One acidic residue gives this site its character: an aspartate near the end of the target's chain, in a helix beside a patch of mostly apolar side chains. A binder here has to deal with a negative charge and a greasy surface at once. The target is an alpha/beta hydrolase from Actinomycetes, and the binder is a 76-residue minibinder. The structures and the outcomes below are all computed, not measured in any experiment.

Target sequence: MSERHVVIAPGGRYGPSAPLLFYPGEAAERRGAVVHPIDWEYPLDTPADRRVPWVHERVAPVLDEAGPGALVVGKSLGTLSAPLAADRELPAVWLTPLLTEAPCVEGLRRATAPFLLVGGTADKLWVGDLARELTPYVLEIEGADHGMFLPGPLSESAAVLGQVVAAVETFLDDVVWP

Starting binder sequence: MAEELIARMGNDEDASKLIEELKERVKSASLEEKEELKAAVAKLIKFASRNGFSKEIARKLWELFTSLISAISKEQ

Predicted starting complex, target first:
Amino acid sequence: MSERHVVIAPGGRYGPSAPLLFYPGEAAERRGAVVHPIDWEYPLDTPADRRVPWVHERVAPVLDEAGPGALVVGKSLGTLSAPLAADRELPAVWLTPLLTEAPCVEGLRRATAPFLLVGGTADKLWVGDLARELTPYVLEIEGADHGMFLPGPLSESAAVLGQVVAAVETFLDDVVWP
Amino acid sequence: MAEELIARMGNDEDASKLIEELKERVKSASLEEKEELKAAVAKLIKFASRNGFSKEIARKLWELFTSLISAISKEQ
């Protein structure tokens, strides 16, 4: 029997236990996946030309362990894994992806497996038109920032999390593991 | 509902027309009907994925699905 695997590539200051990553991991686990969370401490003084190697050195071994066909779930910094996912033909969920960063976009452009992009229109790193060019699978939340928070009552931000989870579950059920 | 809609998917052109009809239906749908439509559209996404529909149809179905998520959330 083929096992399902998910590798969680976190943000620079957004760990795998934070809600935007925890819930996709839980959604996958409820669908029988083994979840491989990466938990790291990103050095804030990392030179720009060292960010991609820094991420790849830490994500690649976990992808090796998870094996072919693993799903990658990345958040912010973790979306610099897109070249790895593309080269390994892995499906992905990219949360608040770095769509202003050439290495991220280059990886997304050459991907052959399906991927979901989730972002907010108030996130300066989100480029909505580009996201829609890259994949049919897009969730864009009007007014959400890089944390996927809305201004105003916190309960409305909690509802955004619900929308993200609904999109992830549908992507898993209908696209990744049909 | 989903089985009836699947039967209407046909080719890309038929699917495109169906999706436009569903978008209009959503505008006047009750919350309960929106929930039923959301579930049905999820099944159309699966059907399209398995039956070789174009990326354009996939994009349209997904946009409809996410608009339903948003609309339902705003009413709750």
């Amino acid at each position: 029997m083929s096992e399902r695997h998910v590798v969680i590539a976190p943000g620079g200051r957004y760990g795998p236990s934070a809600p935007l990553l925890f819930y996709p991991g839980e959604a996958a686990e409820r669908r029988g996946a083994v979840v491989h969370p990466i938990d790291w401490e990103y050095p804030l003084d990392t030179p720009a030309d060292r960010r991609v190697p820094w991420v790849h050195e830490r994500v690649a071994p976990v992808l090796d362990e998870a094996g072919p066909g693993a799903l990658v779930v990345g958040k912010s910094l973790g979306t610099l894994s897109a070249p790895l996912a593309a080269d390994r033909e892995l499906p992905a969920v990219w949360l608040t992806p770095l769509l202003t960063e050439a290495p991220c976009v280059e990886g997304l452009r050459r991907a052959t497996a399906p991927f979901l992009l989730v972002g907010g229109t108030a996130d300066k790193l989100w480029v909505g038109d580009l996201a829609r060019e890259l994949t049919p699978y897009v969730l864009e939340i009007e007014g959400a920032d890089h944390g996927m928070f809305l201004p105003g009552p916190l309960s409305e931000s909690a509802a955004v999390l619900g929308q993200v989870v609904a999109a992830v579950e549908t992507f898993l059920d209908d696209v990744v593991w049909p | 509902m989903a089985e009836e809609l699947i039967a209407r998917m046909g080719n890309d052109e038929d699917a495109s027309k169906l999706i436009e009809e569903l978008k209009e239906r959503v505008k006047s749908a009750s919350l309960e009907e929106k929930e039923e439509l959301k579930a049905a559209v999820a099944k159309l996404i699966k059907f399209a994925s398995r039956n070789g529909f174009s990326k354009e149809i996939a994009r349209k179905l997904w946009e409809l699905f996410t608009s339903l998520i948003s609309a339902i959330s705003k009413e709750q």

The aspartate is Asp174. Around it lie the target's Thr170, Val175 and Pro178, and further along come Pro136, Tyr137, Val138, Leu139, Gln163 and Ala166. The binder meets this surface with its helices 3 and 4. Each candidate changes the running best, which at first is the starting design.

## A42L with I69V

The binder's Ala42, on helix 3, sits lightly near the target's Thr170 and Asp174. Ile69, on helix 4, lies against Gln163 and Ala166. This candidate enlarges the first and trims the second. What happens to binding if we go with both substitutions?

Result: It is predicted to get much weaker, so the running best stays. The model finds no pose it trusts, leaving no new contacts to read. Leucine may be too bulky at 42, or valine too short at 69; the pair cannot be separated.

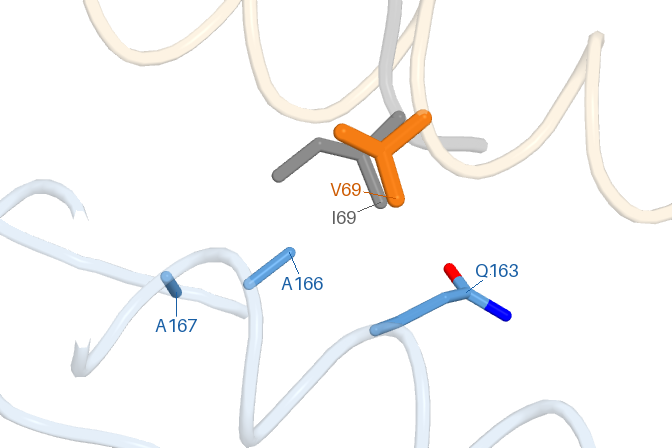
Close-up of I69V near the target's Gln163, Ala166 and Ala167, with the old side chain gray, the new one orange and the target's residues blue. Dashes in these pictures mark polar contacts in a single prediction; only those that persist from model to model count as bonds in the text.

## I45F

Ile45, on the binder's helix 3, only grazes the target's Thr170, Asp174 and Val175. The substitution puts an aromatic ring there. Is the I45F variant worth synthesizing if the goal is tighter predicted binding?

Result: No, it is predicted to bind much worse, and the running best is unchanged. No reliable pose emerges. The likely problem is size, since phenylalanine is larger than isoleucine.

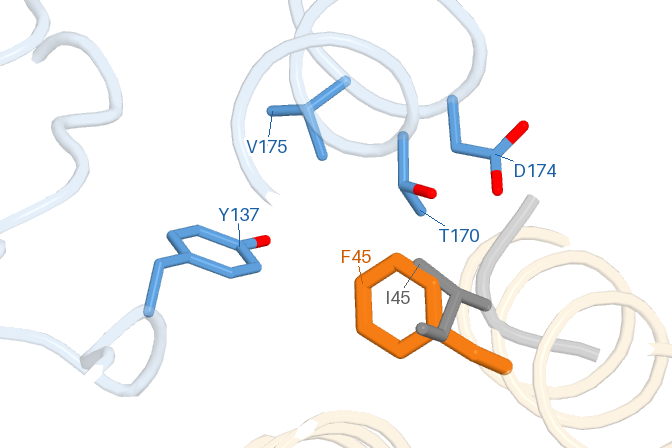
Close-up of I45F, with the target's Tyr137, Thr170, Asp174 and Val175.

## R59Y

Arg59, on helix 4 of the binder, hydrogen-bonds to the backbone of the target's Arg132 and rests on Pro136. Tyrosine is polar at its tip but uncharged. Predict the outcome of R59Y on complex formation with the target.

Result: Complex formation is predicted to be disfavoured, and the running best stays. Tyr59 lies against both Arg132 and Pro136, but the hydrogen bond is gone. That loss probably outweighs the added ring contact.

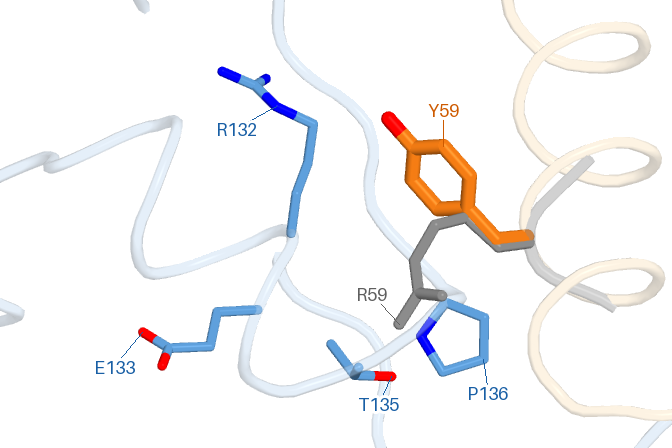
Close-up of R59Y, with the target's Arg132, Glu133, Thr135 and Pro136.

## A42F

Back to Ala42, the small helix 3 residue that sits lightly near the target's Thr170 and Asp174. This time the substitution is a full aromatic ring. What happens to binding if we go with A42F?

Result: It is predicted to weaken severely, so the candidate is dropped. The model cannot settle on a binding pose. A large apolar ring probably suits this spot beside a charged aspartate poorly.

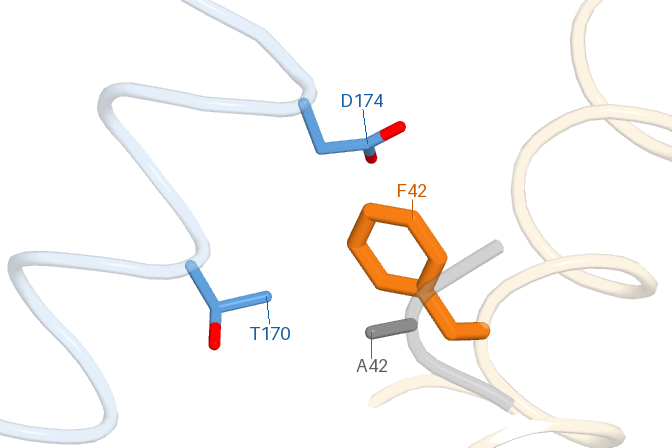
Close-up of A42F, with the target's Thr170 and Asp174.

## W62F

Trp62, on helix 4, is the binder's broadest contact. It covers the target's Leu116, Tyr137, Val138, Ala167, Thr170 and Phe171, and hydrogen-bonds to the backbone of Val138. Phenylalanine is smaller and cannot form that bond. Is the W62F variant worth synthesizing if the goal is tighter predicted binding?

Result: Yes, likely well worth it: the predicted gain is large, and W62F becomes the running best. Phe62 keeps Leu116, Tyr137, Val138 and Thr170. Elsewhere, Ile45 now packs against Asp174, Arg50 against Pro178 and Ala58 against Tyr137. The smaller ring may let the neighbouring residues sit closer.

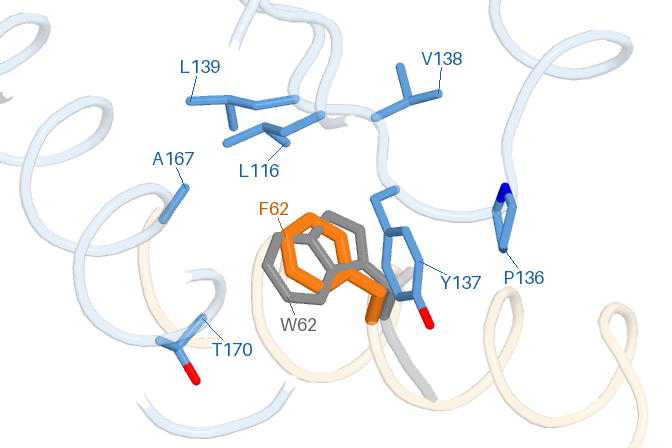
Close-up of W62F, with the target's Leu116, Pro136, Tyr137, Val138, Leu139, Ala167 and Thr170.

## F65E with S73T

Phe65 and Ser73 both sit on the binder's helix 4. The first packs against the target's Thr170, the second against Gln163. One substitution brings in a negative charge; the other adds a methyl group. Predict the outcome of F65E and S73T together on complex formation.

Result: Complex formation is predicted to be strongly disfavoured, and the running best holds. The pose is too uncertain to interpret. Swapping an apolar ring for a charged side chain is the likelier culprit, though the two changes were not tested apart.

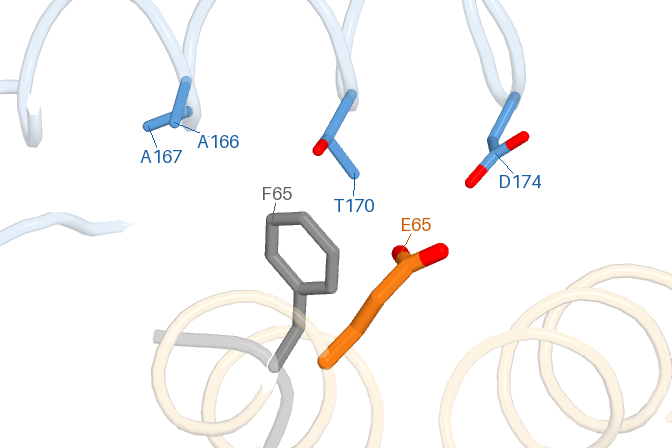
Close-up of F65E, with the target's Ala166, Ala167, Thr170 and Asp174.

## K46Y with T66Q

Lys46, on helix 3, forms a salt bridge with the target's Asp174 and also touches Pro178. Thr66, on helix 4, packs against Leu139. What happens to binding if we go with tyrosine at 46 and glutamine at 66?

Result: It is predicted to get far weaker, so neither substitution is kept. Again there is no dependable pose. Tyrosine cannot replace lysine's positive charge opposite Asp174, which may be part of the cause; the role of T66Q is unknown.

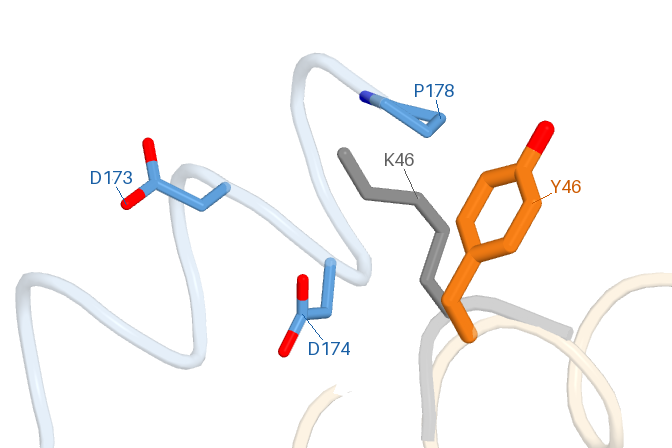
Close-up of K46Y, with the target's Asp173, Asp174 and Pro178.

## A58G

Ala58, on the binder's helix 4, touches the target's Pro136 and Tyr137 with a single methyl group. Glycine removes it. Is the A58G variant worth synthesizing if the goal is tighter predicted binding?

Result: No, it is predicted to bind much worse, and the running best stays as it was. The model loses confidence in the pose altogether. The missing methyl group is a small apolar contact that the interface apparently needs.

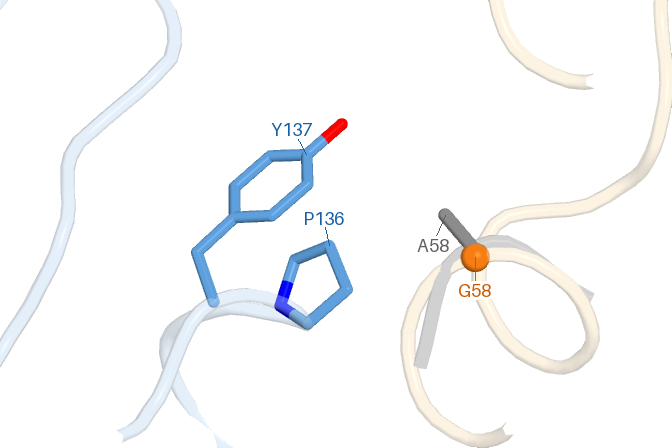
Close-up of A58G, with the target's Pro136 and Tyr137.

## A42S with S70I

Ala42 still sits lightly near the target's Thr170 and Asp174, and Ser70, on helix 4, only brushes Gln163. The candidate makes the first polar and the second apolar. Predict the outcome of the two substitutions on complex formation.

Result: Complex formation is predicted to be favoured, and the pair joins the running best. Ser42 hydrogen-bonds to Asp174, and Ile70 packs against Ile141, though Lys46 loses its salt bridge with Asp174. Each new side chain seems to match its neighbour in polarity, but the credit cannot be divided.

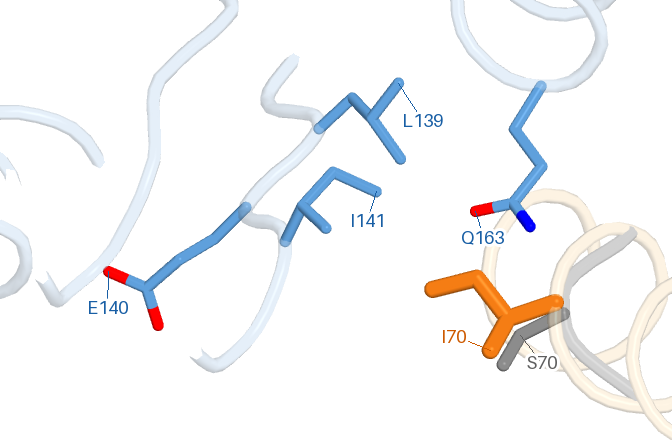
Close-up of S70I, with the target's Leu139, Glu140, Ile141 and Gln163.

## F65W

Phe65, on helix 4, packs against the target's Thr170. Tryptophan offers a wider aromatic surface. What happens to binding if we go with F65W?

Result: It is predicted to get weaker, and the running best keeps Phe65. Trp65 actually reaches more of the target, touching Ala166 and Ala167 as well as Thr170. The contacts therefore don't explain the loss; the extra bulk may carry a cost they don't show.

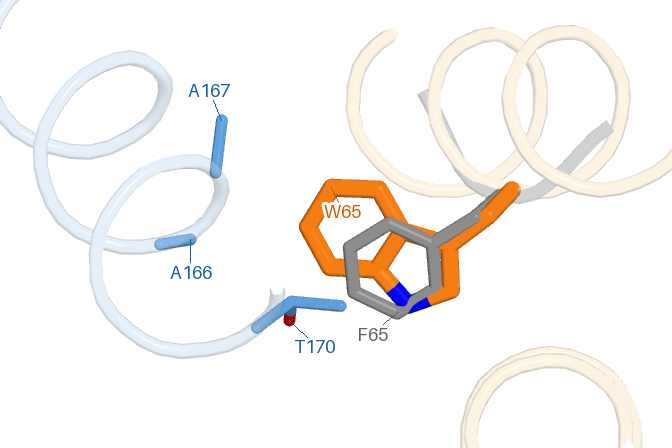
Close-up of F65W, with the target's Ala166, Ala167 and Thr170.

## I45H

Ile45, on helix 3, now packs against the target's Asp174. Histidine could add a polar interaction with that acid. Is the I45H variant worth synthesizing if the goal is tighter predicted binding?

Result: No, it is predicted to bind much worse, so isoleucine stays. His45 does hydrogen-bond to Asp174. Yet Ser42 loses its own bond to that residue, Lys46 leaves Pro178 and Ala58 leaves Pro136. The new bond seems to come at its neighbours' expense.

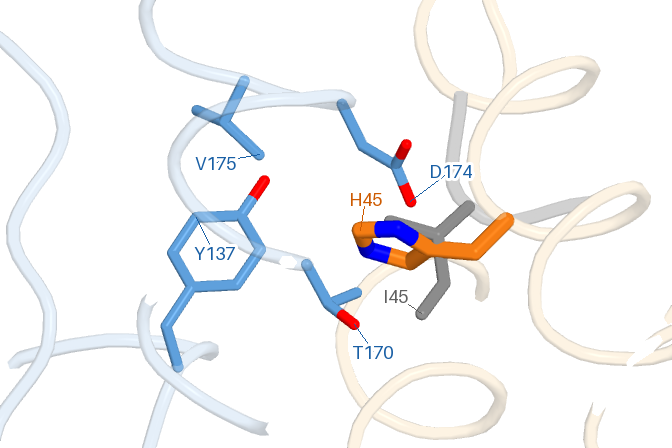
Close-up of I45H, with the target's Tyr137, Thr170, Asp174 and Val175.

## F62W

Phe62, on helix 4, packs against the target's Leu116, Tyr137, Val138 and Thr170. This substitution restores the starting design's tryptophan, now among different neighbours. Predict the outcome of F62W on complex formation.

Result: Complex formation is predicted to be strongly disfavoured, and Phe62 remains. Trp62 now touches only Pro136 and Tyr137. Arg50 loses Pro178, Ala58 loses Tyr137, and Arg59 loses its hydrogen bond to the backbone of Arg132. The larger ring probably doesn't fit without shifting the binder.

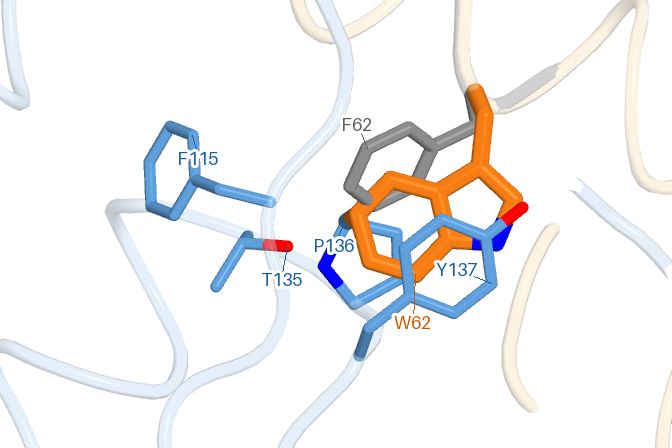
Close-up of F62W, with the old binder laid onto the new pose and the target's Phe115, Thr135, Pro136 and Tyr137 drawn.

## R50K

Arg50, on helix 3, packs against the target's Pro178 and hydrogen-bonds to its backbone. Lysine keeps the positive charge. What happens to binding if we go with R50K?

Result: Nothing much; it is predicted to be roughly unchanged, and the running best keeps arginine. Lys50 still packs against Pro178 but loses the hydrogen bond. That bond apparently adds little here.

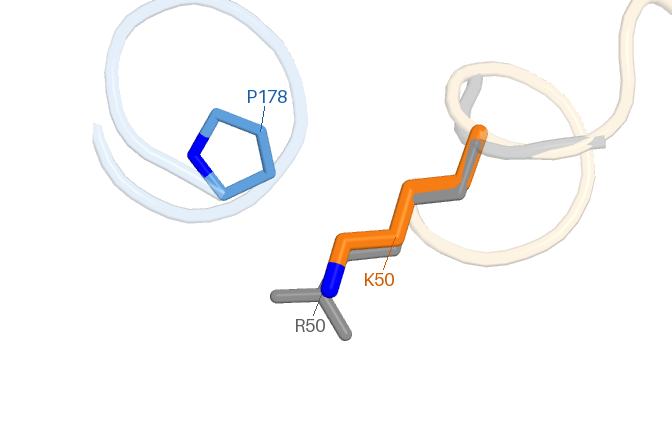
Close-up of R50K, with the target's Pro178.

## S42G with S49E

Both residues are on helix 3. Ser42 hydrogen-bonds to the target's Asp174, while Ser49 only skims Asp174 and Val175. Is this double variant, glycine at 42 and glutamate at 49, worth synthesizing if the goal is tighter predicted binding?

Result: No, it is predicted to bind worse, and both serines stay. Glu49 gains a hydrogen bond to Tyr137 and packs against Val175, but Gly42 has no side chain to bond with Asp174, and Arg50 leaves Pro178. A second negative charge near Asp174 may also be unwelcome; the two effects can't be separated.

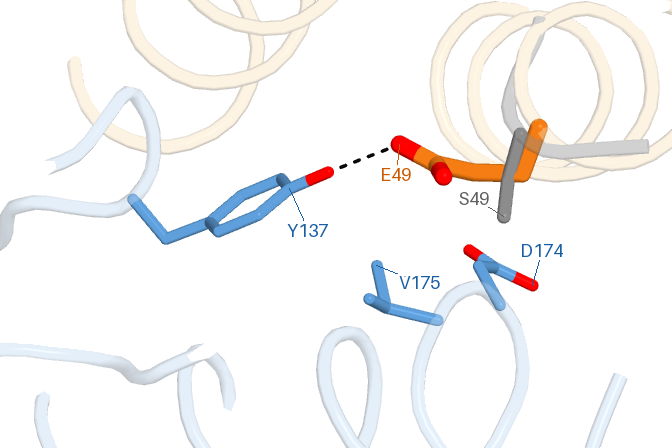
Close-up of S49E, with the target's Tyr137, Asp174 and Val175.

## R59M with F62Y

Arg59 hydrogen-bonds to the backbone of the target's Arg132 and packs against Pro136. Phe62 covers Leu116, Tyr137, Val138 and Thr170. Both are on helix 4. Predict the outcome of methionine at 59 and tyrosine at 62 on complex formation.

Result: Complex formation is predicted to be strongly disfavoured, and the running best stands. No trustworthy pose results. Methionine cannot form arginine's hydrogen bond, and tyrosine brings a polar group to an apolar patch; either could be at fault.

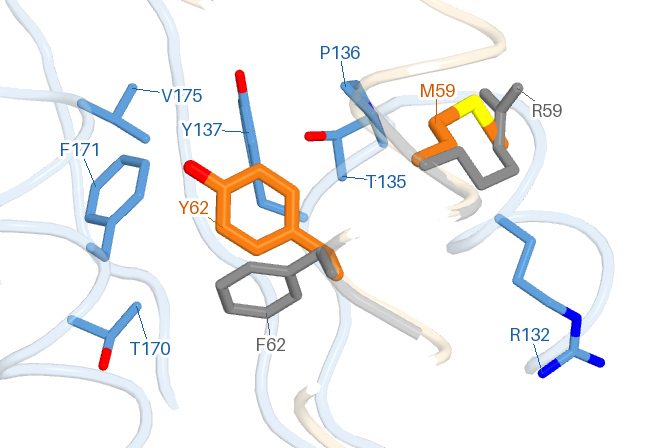
Close-up of R59M and F62Y, with the variant laid onto the earlier design's pose and the target's Arg132, Thr135, Pro136, Tyr137, Thr170, Phe171 and Val175 drawn.

## S49T

Ser49, on helix 3, still only skims the target's Asp174 and Val175. Threonine keeps the hydroxyl group and adds a methyl. What happens to binding if we go with S49T?

Result: It is predicted to improve, and S49T enters the running best. Thr49 hydrogen-bonds to the backbone of Asp174 and packs against Pro178. Having both a polar and an apolar part probably suits this spot.

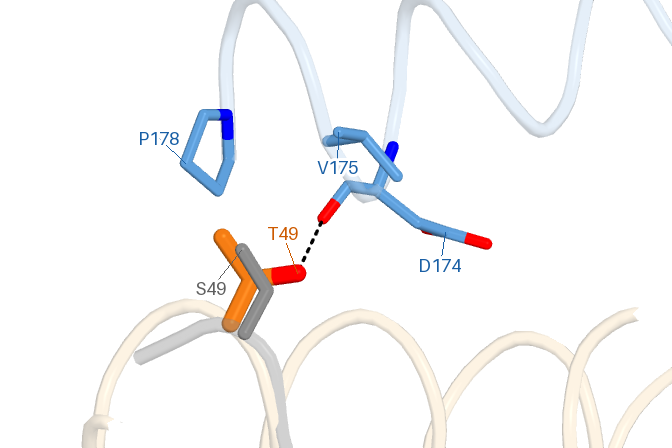
Close-up of S49T, with the target's Asp174, Val175 and Pro178.

## The finished design

That was the last candidate. The overall best carries A42S, S49T, W62F and S70I, and is predicted to bind far better than the starting design.

Final binder sequence: MAEELIARMGNDEDASKLIEELKERVKSASLEEKEELKAAVSKLIKFATRNGFSKEIARKLFELFTSLIIAISKEQ

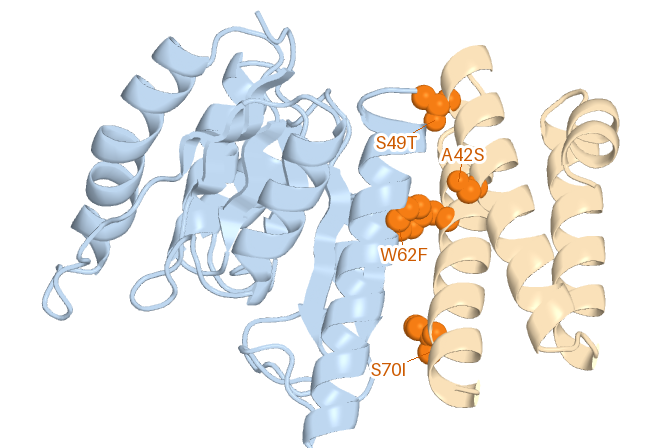
The whole final complex, with the target pale blue, the binder pale orange and the side chains that differ from the start as orange spheres.

## What this target wants from a binder

The predictions favor a helix 4 that lays modest apolar side chains on the greasy patch. Position 62 carries much of this: phenylalanine is favored, and tryptophan loses to it in both comparisons. Phenylalanine also does better than tryptophan at 65, and alanine better than glycine at 58. Isoleucine at 70 looks useful, though it was only tested alongside A42S. At 59, arginine is favored over tyrosine, probably for its hydrogen bond to the backbone of Arg132.

Helix 3 handles Asp174 and Pro178. The predictions favor small hydroxyl side chains here: threonine at 49 and, less certainly, serine at 42. Isoleucine is preferred at 45 over phenylalanine or histidine. A positive charge suits position 50, where arginine and lysine are about equal, and probably position 46.

What to avoid is bulk where the fit is close, and probably negative charge near Asp174. New contacts alone are no guide: F65W and I45H both gained some, and both are predicted to bind less well than the designs they came from.